The target is a MarR family transcriptional regulator from Tomitella.

Target sequence: MIEAEQAGVILGEMVEIGRAFRTAGRRSRERGLTGTKFSVLQQLRESDTRLTGLAERLELSAPVTSRAVQALECEKLAERNPDPDDARAVRISITEAGLAYLTARERAAVTAFTEHLGEWSPDEAARTIETLRTLRGKLTRAFDDLDTAALRAGDRAGARG

Starting minibinder sequence: SILERQFSINADELEEVAREMRKKGLEDREEFKKFKKVFEEFAIAYSKAKKTGSPEDTFEALRLFLRLMKMSDILWDEIADAD

This is the structural model for those sequences.
């Protein structure tokens, strides 16, 4: 059984890793898309969708989402097309240029990270990947349990009659 | 504890984004109003977690903290786009 102090250190390191990614994202503004626009573009690589779908999946407000999509269109990284299921509706999709942008940016990030991991053996990398996958799964479940507990507490309060 | 140190360090960053929003004249943005409300909720939850030490209170503070981090990323984008 893991000690509570060790669990706290693991969580602290995960919070710091998240902060490092957020800081890096802010610093890269001068060389590319801001974090919101990048997140929208990544979501569009996964699937075409309507503006409301983007806003929902990314947990963004409609105005923020609309501005991000407009900026991506101006740079020709995304485009609007008629929805094949409803001619009055519009779907937003990634362009060939948008996909190339994401691929190039990911390649640059991997190259830079690889240089810093130069001493790692393939076995160290594999163990790290499996550990990170395990931690992601446990953290996801822990937050799901918290959301469930908060929902039940709200239900109990609302159902006091 | 290590989580308390992380909350404190990251709280300074959250206050910096608020300062930058005011500097850029973006205080009326709905995103910023929501951010301030959640930040107040986090401060209360963090204070409670420090007093009780309970896992439930600590995880609630962590949940709100992570929400604030996501909201601050949105605000930083708004600041950057306001050039």
């Amino acid at each position: 059984m893991i000690e509570a102090e060790q669990a706290g250190v693991i969580l602290g390191e995960m919070v710091e890793i998240g902060r490092a990614f957020r800081t890096a994202g802010r610093r890269s503004r001068e060389r590319g898309l801001t974090g919101t626009k990048f997140s929208v573009l990544q979501q569009l690589r996964e699937s075409d969708t309507r503006l409301t779908g983007l806003a929902e999946r990314l947990e963004l407000s409609a105005p923020v989402t609309s501005r991000a999509v407009q900026a991506l269109e101006c740079e020709k990284l995304a485009e609007r097309n008629p929805d094949p299921d409803d001619a009055r509706a519009v779907r937003i999709s990634i362009t060939e240029a948008g996909l190339a942008y994401l691929t190039a940016r990911e390649r640059a990030a991997v190259t830079a990270f690889t240089e810093h991991l130069g001493e790692w053996s393939p076995d160290e990398a594999a163990r790290t990947i499996e550990t990170l996958r395990t931690l992601r799964g446990k953290l996801t479940r822990a937050f799901d349990d918290l959301d469930t507990a908060a929902l039940r507490a709200g239900d109990r309060a609302g159902a006091r009659g | 504890s290590i989580l308390e140190r992380q909350f404190s360090i990251n709280a300074d960053e959250l206050e910096e984004v608020a300062r930058e929003m005011r500097k850029k004249g973006l205080e009326d943005r709905e995103e910023f109003k929501k951010f301030k409300k959640v930040f107040e909720e986090f401060a209360i939850a963090y204070s409670k977690a420090k007093k009780t030490g309970s896992p439930e209170d600590t995880f609630e503070a962590l949940r709100l903290f992570l929400r604030l981090m996501k909201m601050s990323d949105i605000l930083w984008d708004e600041i950057a786009d306001a050039d």

All structures and binding effects described here are computed predictions, not measurements.

The first variant is E31R+M69Y+A80Q. In the starting binder, E31 hydrogen-bonds to target S61, rests against V64 and forms a salt bridge with R67, while M69 and A80 touch target R22 and R29, respectively. The variant underperforms in silico, so the starting design remains the running best. It cannot be placed reliably on the target. Repulsion between the new arginine and target R67 is plausible, but the three changes are not separated.

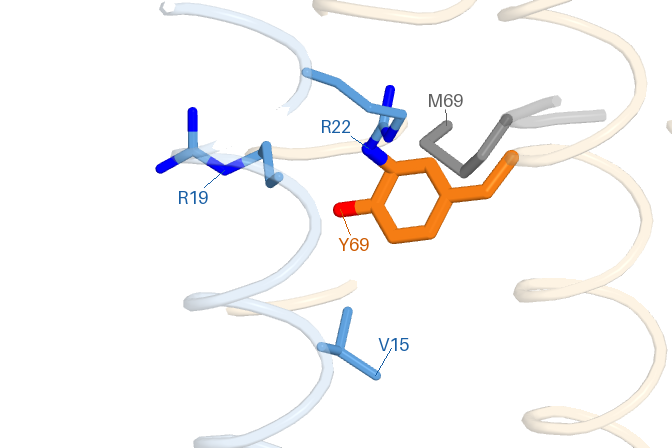
M69Y near target V15, R19 and R22, with the old side chain in gray, the new one in orange and target residues in blue. Throughout, dashed lines are the polar contacts of just the one model drawn; the text follows the consensus of the predictions, so the two can differ.

K70N replaces a lysine that pairs with target E59 and hydrogen-bonds to the backbone of target L58. The ranking is essentially unchanged, and K70 stays. The asparagine makes no persistent target contact, suggesting that the lysine's interactions bring little net benefit.

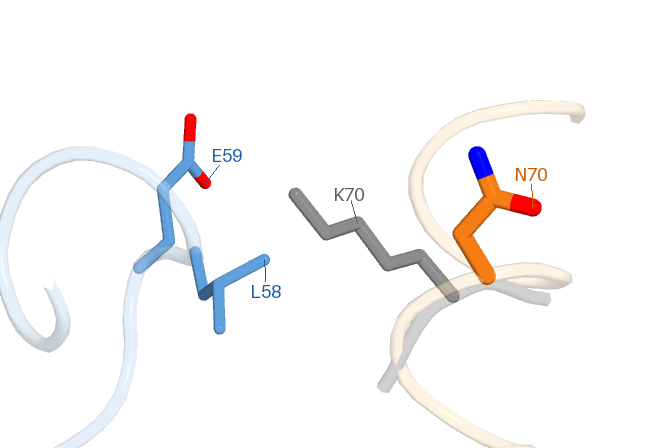
K70N beside target L58 and E59.

D81I, near the end of binder helix 3, replaces an aspartate that forms a salt bridge with target K37. This change is predicted to strengthen binding greatly and gives the new running best. I81 lies against target K37 and A68. Binder D77 gains a salt bridge with target R29, and binder R29 and E78 settle against target R67 and V64, respectively, although binder N10 loses target R19. Covering alanine and the hydrocarbon part of lysine is probably worth more here than a charge pair that competes with water.

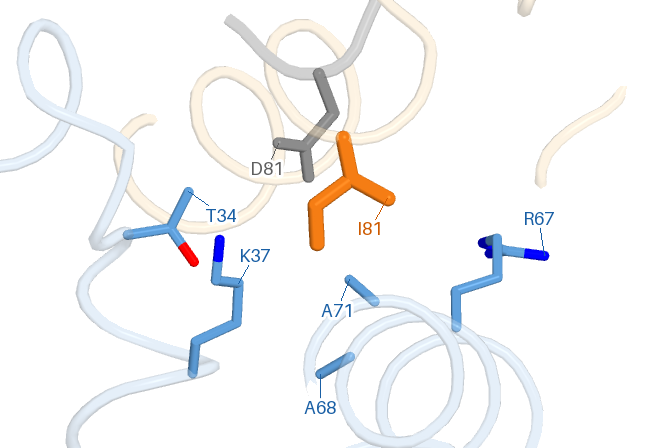
D81I among target T34, K37, R67, A68 and A71.

M69A+K70V+D73F+I74L alters helix 3, where M69 and D73 touch target R22, K70 pairs with target E59, and I74 sits on target L60 and V64. The variant ranks far lower than the running best and is dropped. No dependable binding geometry emerges. Removing an acid beside target arginines and reshaping a hydrophobic contact may both contribute.

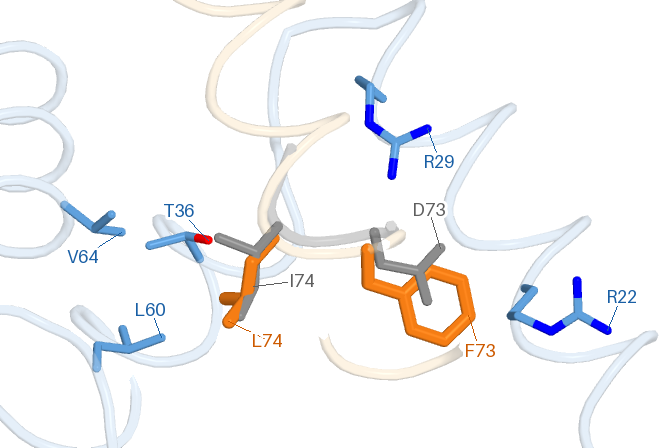
D73F+I74L, overlaid on the earlier design's pose, with target R22, R29, L60 and V64.

I2L+E31D+E78D makes three conservative changes. Binder I2 touches target V9, both glutamates reach target V64 and R67, and E31 also hydrogen-bonds to target S61. The combination is predicted to destabilize the complex severely and is not kept. Its position on the target is uncertain. The shorter aspartates may fail to reach R67, though an effect of I2L cannot be excluded.

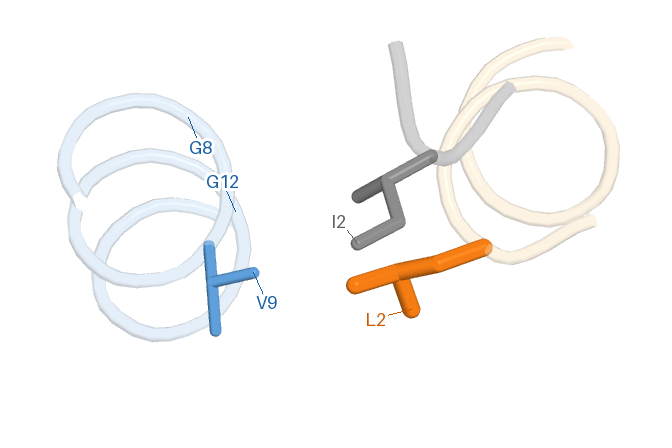
I2L near target G8, V9 and G12.

Q6Y+F59I+D73Y+E78M spans the interface: Q6 contacts target V15, F59 target L11 and L146, D73 target R22, and E78 target V64 and R67. It underperforms in silico by a wide margin and is discarded. The modelled arrangement is too uncertain to assign contacts, but the loss of two acids facing target arginines is a possible cause.

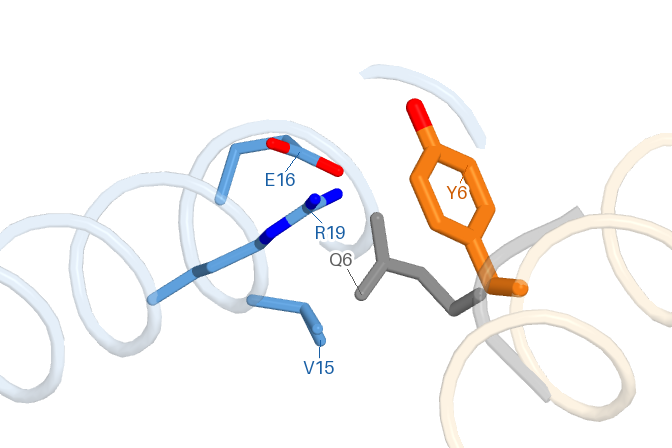
Q6Y, superimposed on the earlier design's pose, with target V15, E16 and R19.

E27D+R63K+K70R preserves every charge. Binder loop residue E27 has no lasting target contact, R63 touches target F143 and pairs with D147, and K70 pairs with target E59. This variant ranks higher and becomes the running best. D27 stays off the interface, K63 keeps both partners, and R70 hydrogen-bonds to the backbone of target L58 and E59. Binder F59 and E78 gain packing against target F143 and R67, respectively. Arginine's several hydrogen-bond donors may suit the target loop, although K70R is not tested alone.

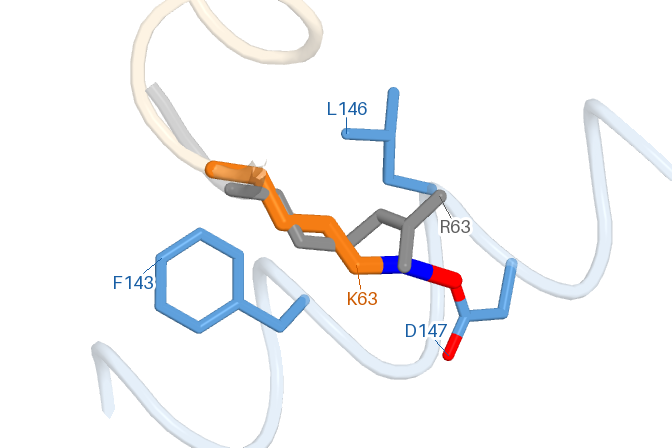
R63K with target F143, L146 and D147.

F59L+M69N changes a phenylalanine nestled against target L11, A142, F143 and L146, and a methionine lying along target R22. The pair is predicted to stabilize the complex and is carried forward. L59 only grazes target A142, F143 and L146, while N69 still contacts R22. Binder L62 loses target L11, and binder I81 loses target A68. These reduced contacts do not explain the gain.

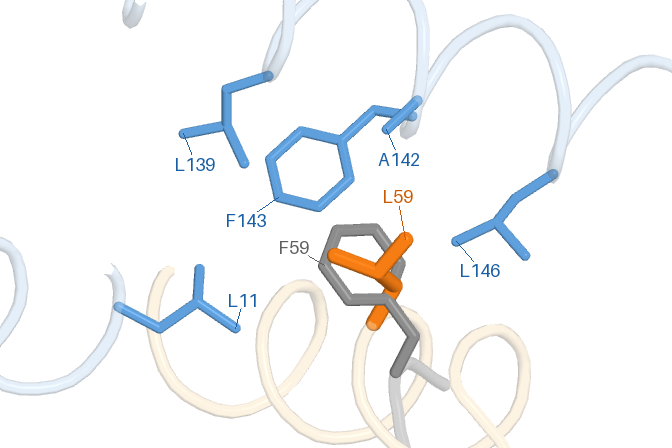
F59L facing target L11, A142, F143 and L146.

In L3N+E31Y+E56N+N69V, the original L3 and E56 lightly touch target V15 and L146, respectively. E31 engages target S61, V64 and R67, and N69 meets target R22. The variant is predicted to weaken binding and is set aside. N3 has no stable contact, N56 rests on L146, and V69 retains R22. Y31 lies along target E59, L60 and S61 and hydrogen-bonds to the E59 backbone. These interactions may not compensate for the glutamate's lost salt bridge and S61 hydrogen bond.

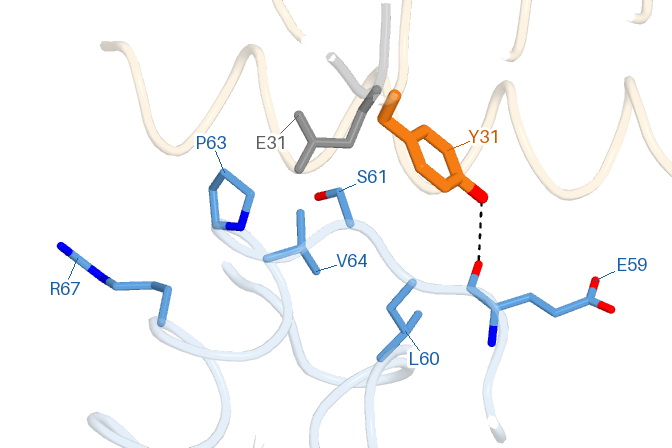
E31Y alongside target E59, L60, S61, V64 and R67.

E56R reverses the charge of a residue that skims target L146. It ranks about level with the running best and is not adopted. R56 contacts L146 more fully, and binder I2 and I81 pick up target V9 and A68, respectively, but this extra packing appears to add little.

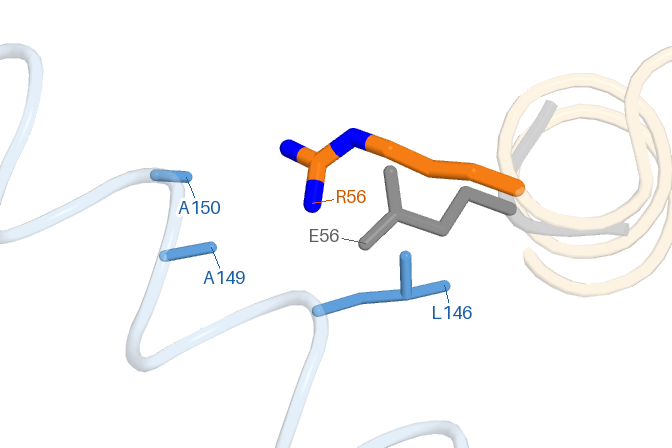
E56R near target L146, A149 and A150.

E60K reverses another charge in marginal contact with target L146. Predicted binding is about the same, so binder E60 remains. The lysine is equally peripheral, which may explain the tolerance, even though hydrogen bonds from binder E31 to target S61 and from binder D73 to target R29 disappear.

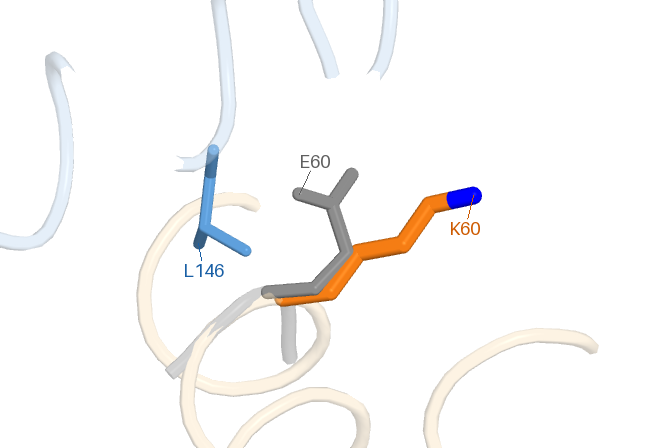
E60K beside target L146.

The next variant is S8D+E60L+N69Q+I74T. Binder S8 has no regular partner, E60 brushes target L146, N69 touches target R22, and I74 covers target L60 and V64. It ranks lower, leaving the running best in place. Contacts at binder positions 8 and 60 are unchanged, and Q69 adds a hydrogen bond to R22. However, T74 keeps only V64, and binder R70 loses its hydrogen bonds to the target backbone. A smaller, more polar residue at position 74 may support this region less well.

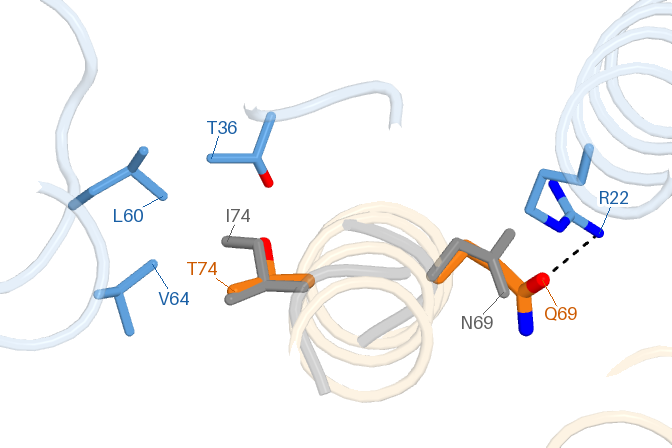
N69Q+I74T with target R22, T36, L60 and V64.

Q6N+E20R+F35A+F65M involves all three binder helices. Q6 touches target V15 and hydrogen-bonds to E16, F65 also touches V15, and E20 and F35 make no sustained target contact. The variant outperforms the running best in silico and replaces it. N6 only brushes target V15, E16 and R19, M65 retains V15, and R20 and A35 stay off the interface. Binder I2 gains target V15, binder L62 regains target L11, and binder N69 adds a backbone hydrogen bond with target R22. The helices may sit more favorably, but no single change can be credited.

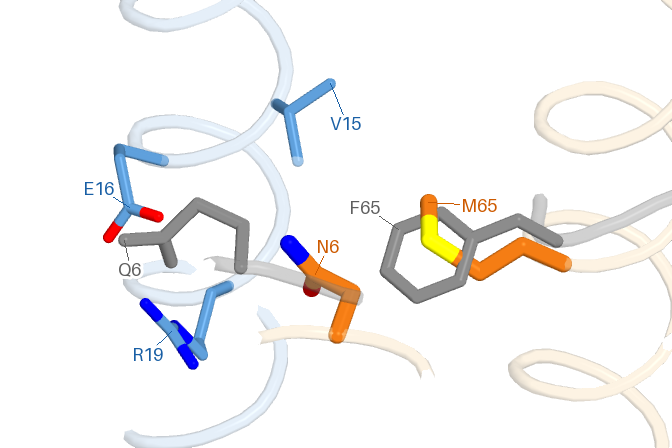
Q6N+F65M near target V15, E16 and R19.

M21Y changes a helix 1 residue with no consistent target contact. The outcome is neutral in silico, and M21 is retained. The tyrosine also finds no partner, which probably explains the result, although binder E31 loses its hydrogen bond to target S61.

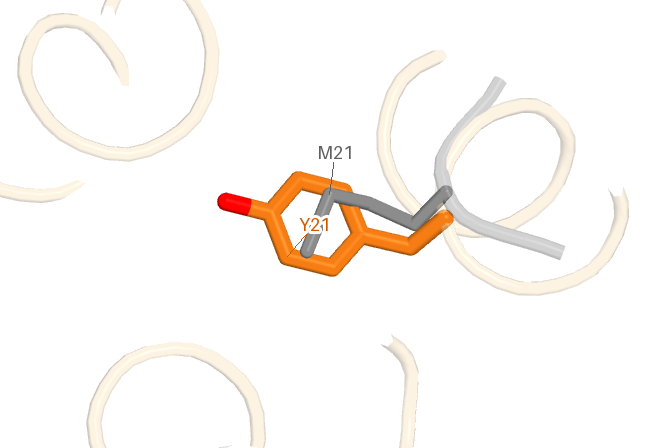
M21Y, with no target residue close enough to draw.

R5K+E56R+E60K changes an arginine that pairs with target E16 near target R19, and two glutamates at the edge of target L146. The ranking scarcely moves, and the changes are not kept. K5 preserves both the salt bridge and the nearby like charge, R56 leans on L146, and K60 only grazes it. Binder D73 loses its backbone hydrogen bond with target R29. The result fits a conserved charge at position 5 and the tolerance already seen at 56 and 60.

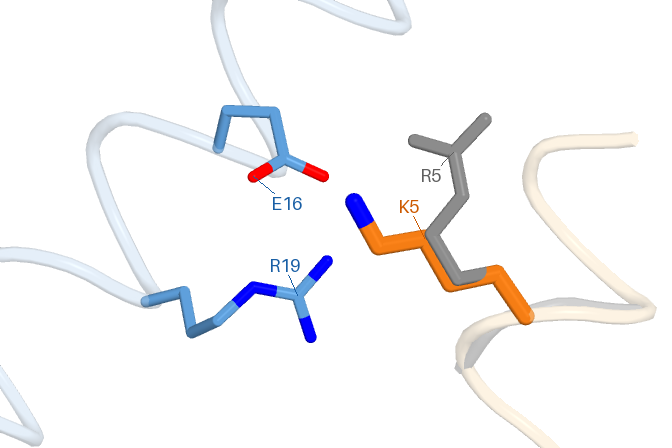
R5K with target E16 and R19.

The best design overall carries Q6N+E20R+E27D+F35A+F59L+R63K+F65M+M69N+K70R+D81I. It ranks far higher than the start, and its interface is predicted with confidence.

Final sequence: SILERNFSINADELEEVARRMRKKGLDDREEFKKAKKVFEEFAIAYSKAKKTGSPEDTLEALKLMLRLNRMSDILWDEIAIAD

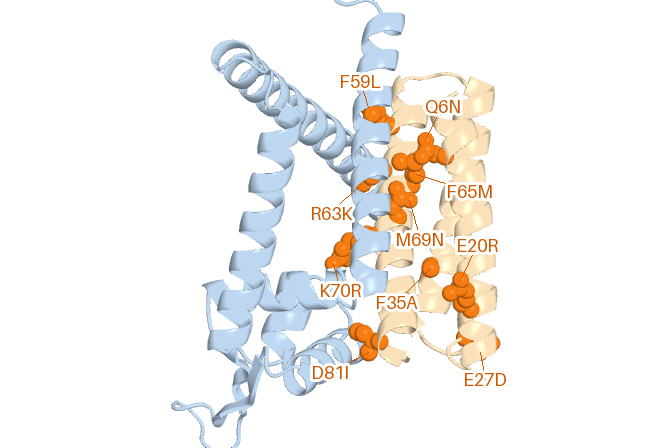
The whole final complex, with the target in pale blue, the binder in pale orange and side chains that differ from the start as orange spheres.

For this target, the predictions favor an interface carried mainly by binder helix 3. The clearest preference, and the only gain traced to one change, is for hydrophobic isoleucine over aspartate at position 81, against target K37. Combined changes suggest keeping isoleucine at 74 for target L60 and V64, arginine at 70 for the target L58 and E59 backbone, and asparagine at 69 beside target R22.

Acidic side chains meet the target's arginines: binder E31 and E78 lie near target R67, and binder D73 and D77 near target R22 and R29. D77, which is never varied, also hydrogen-bonds to target G35 and T36. Nonpolar binder I2, L62, M65 and L66 cover the patch formed by target L11, V15 and F143, while binder K63 pairs with target D147.

The predictions disfavor combinations that shorten or remove the acids at binder positions 31, 73 and 78, or that replace I74, although these effects are not isolated. They show no benefit from charge reversals at binder positions 56 and 60 or from tyrosine at 21.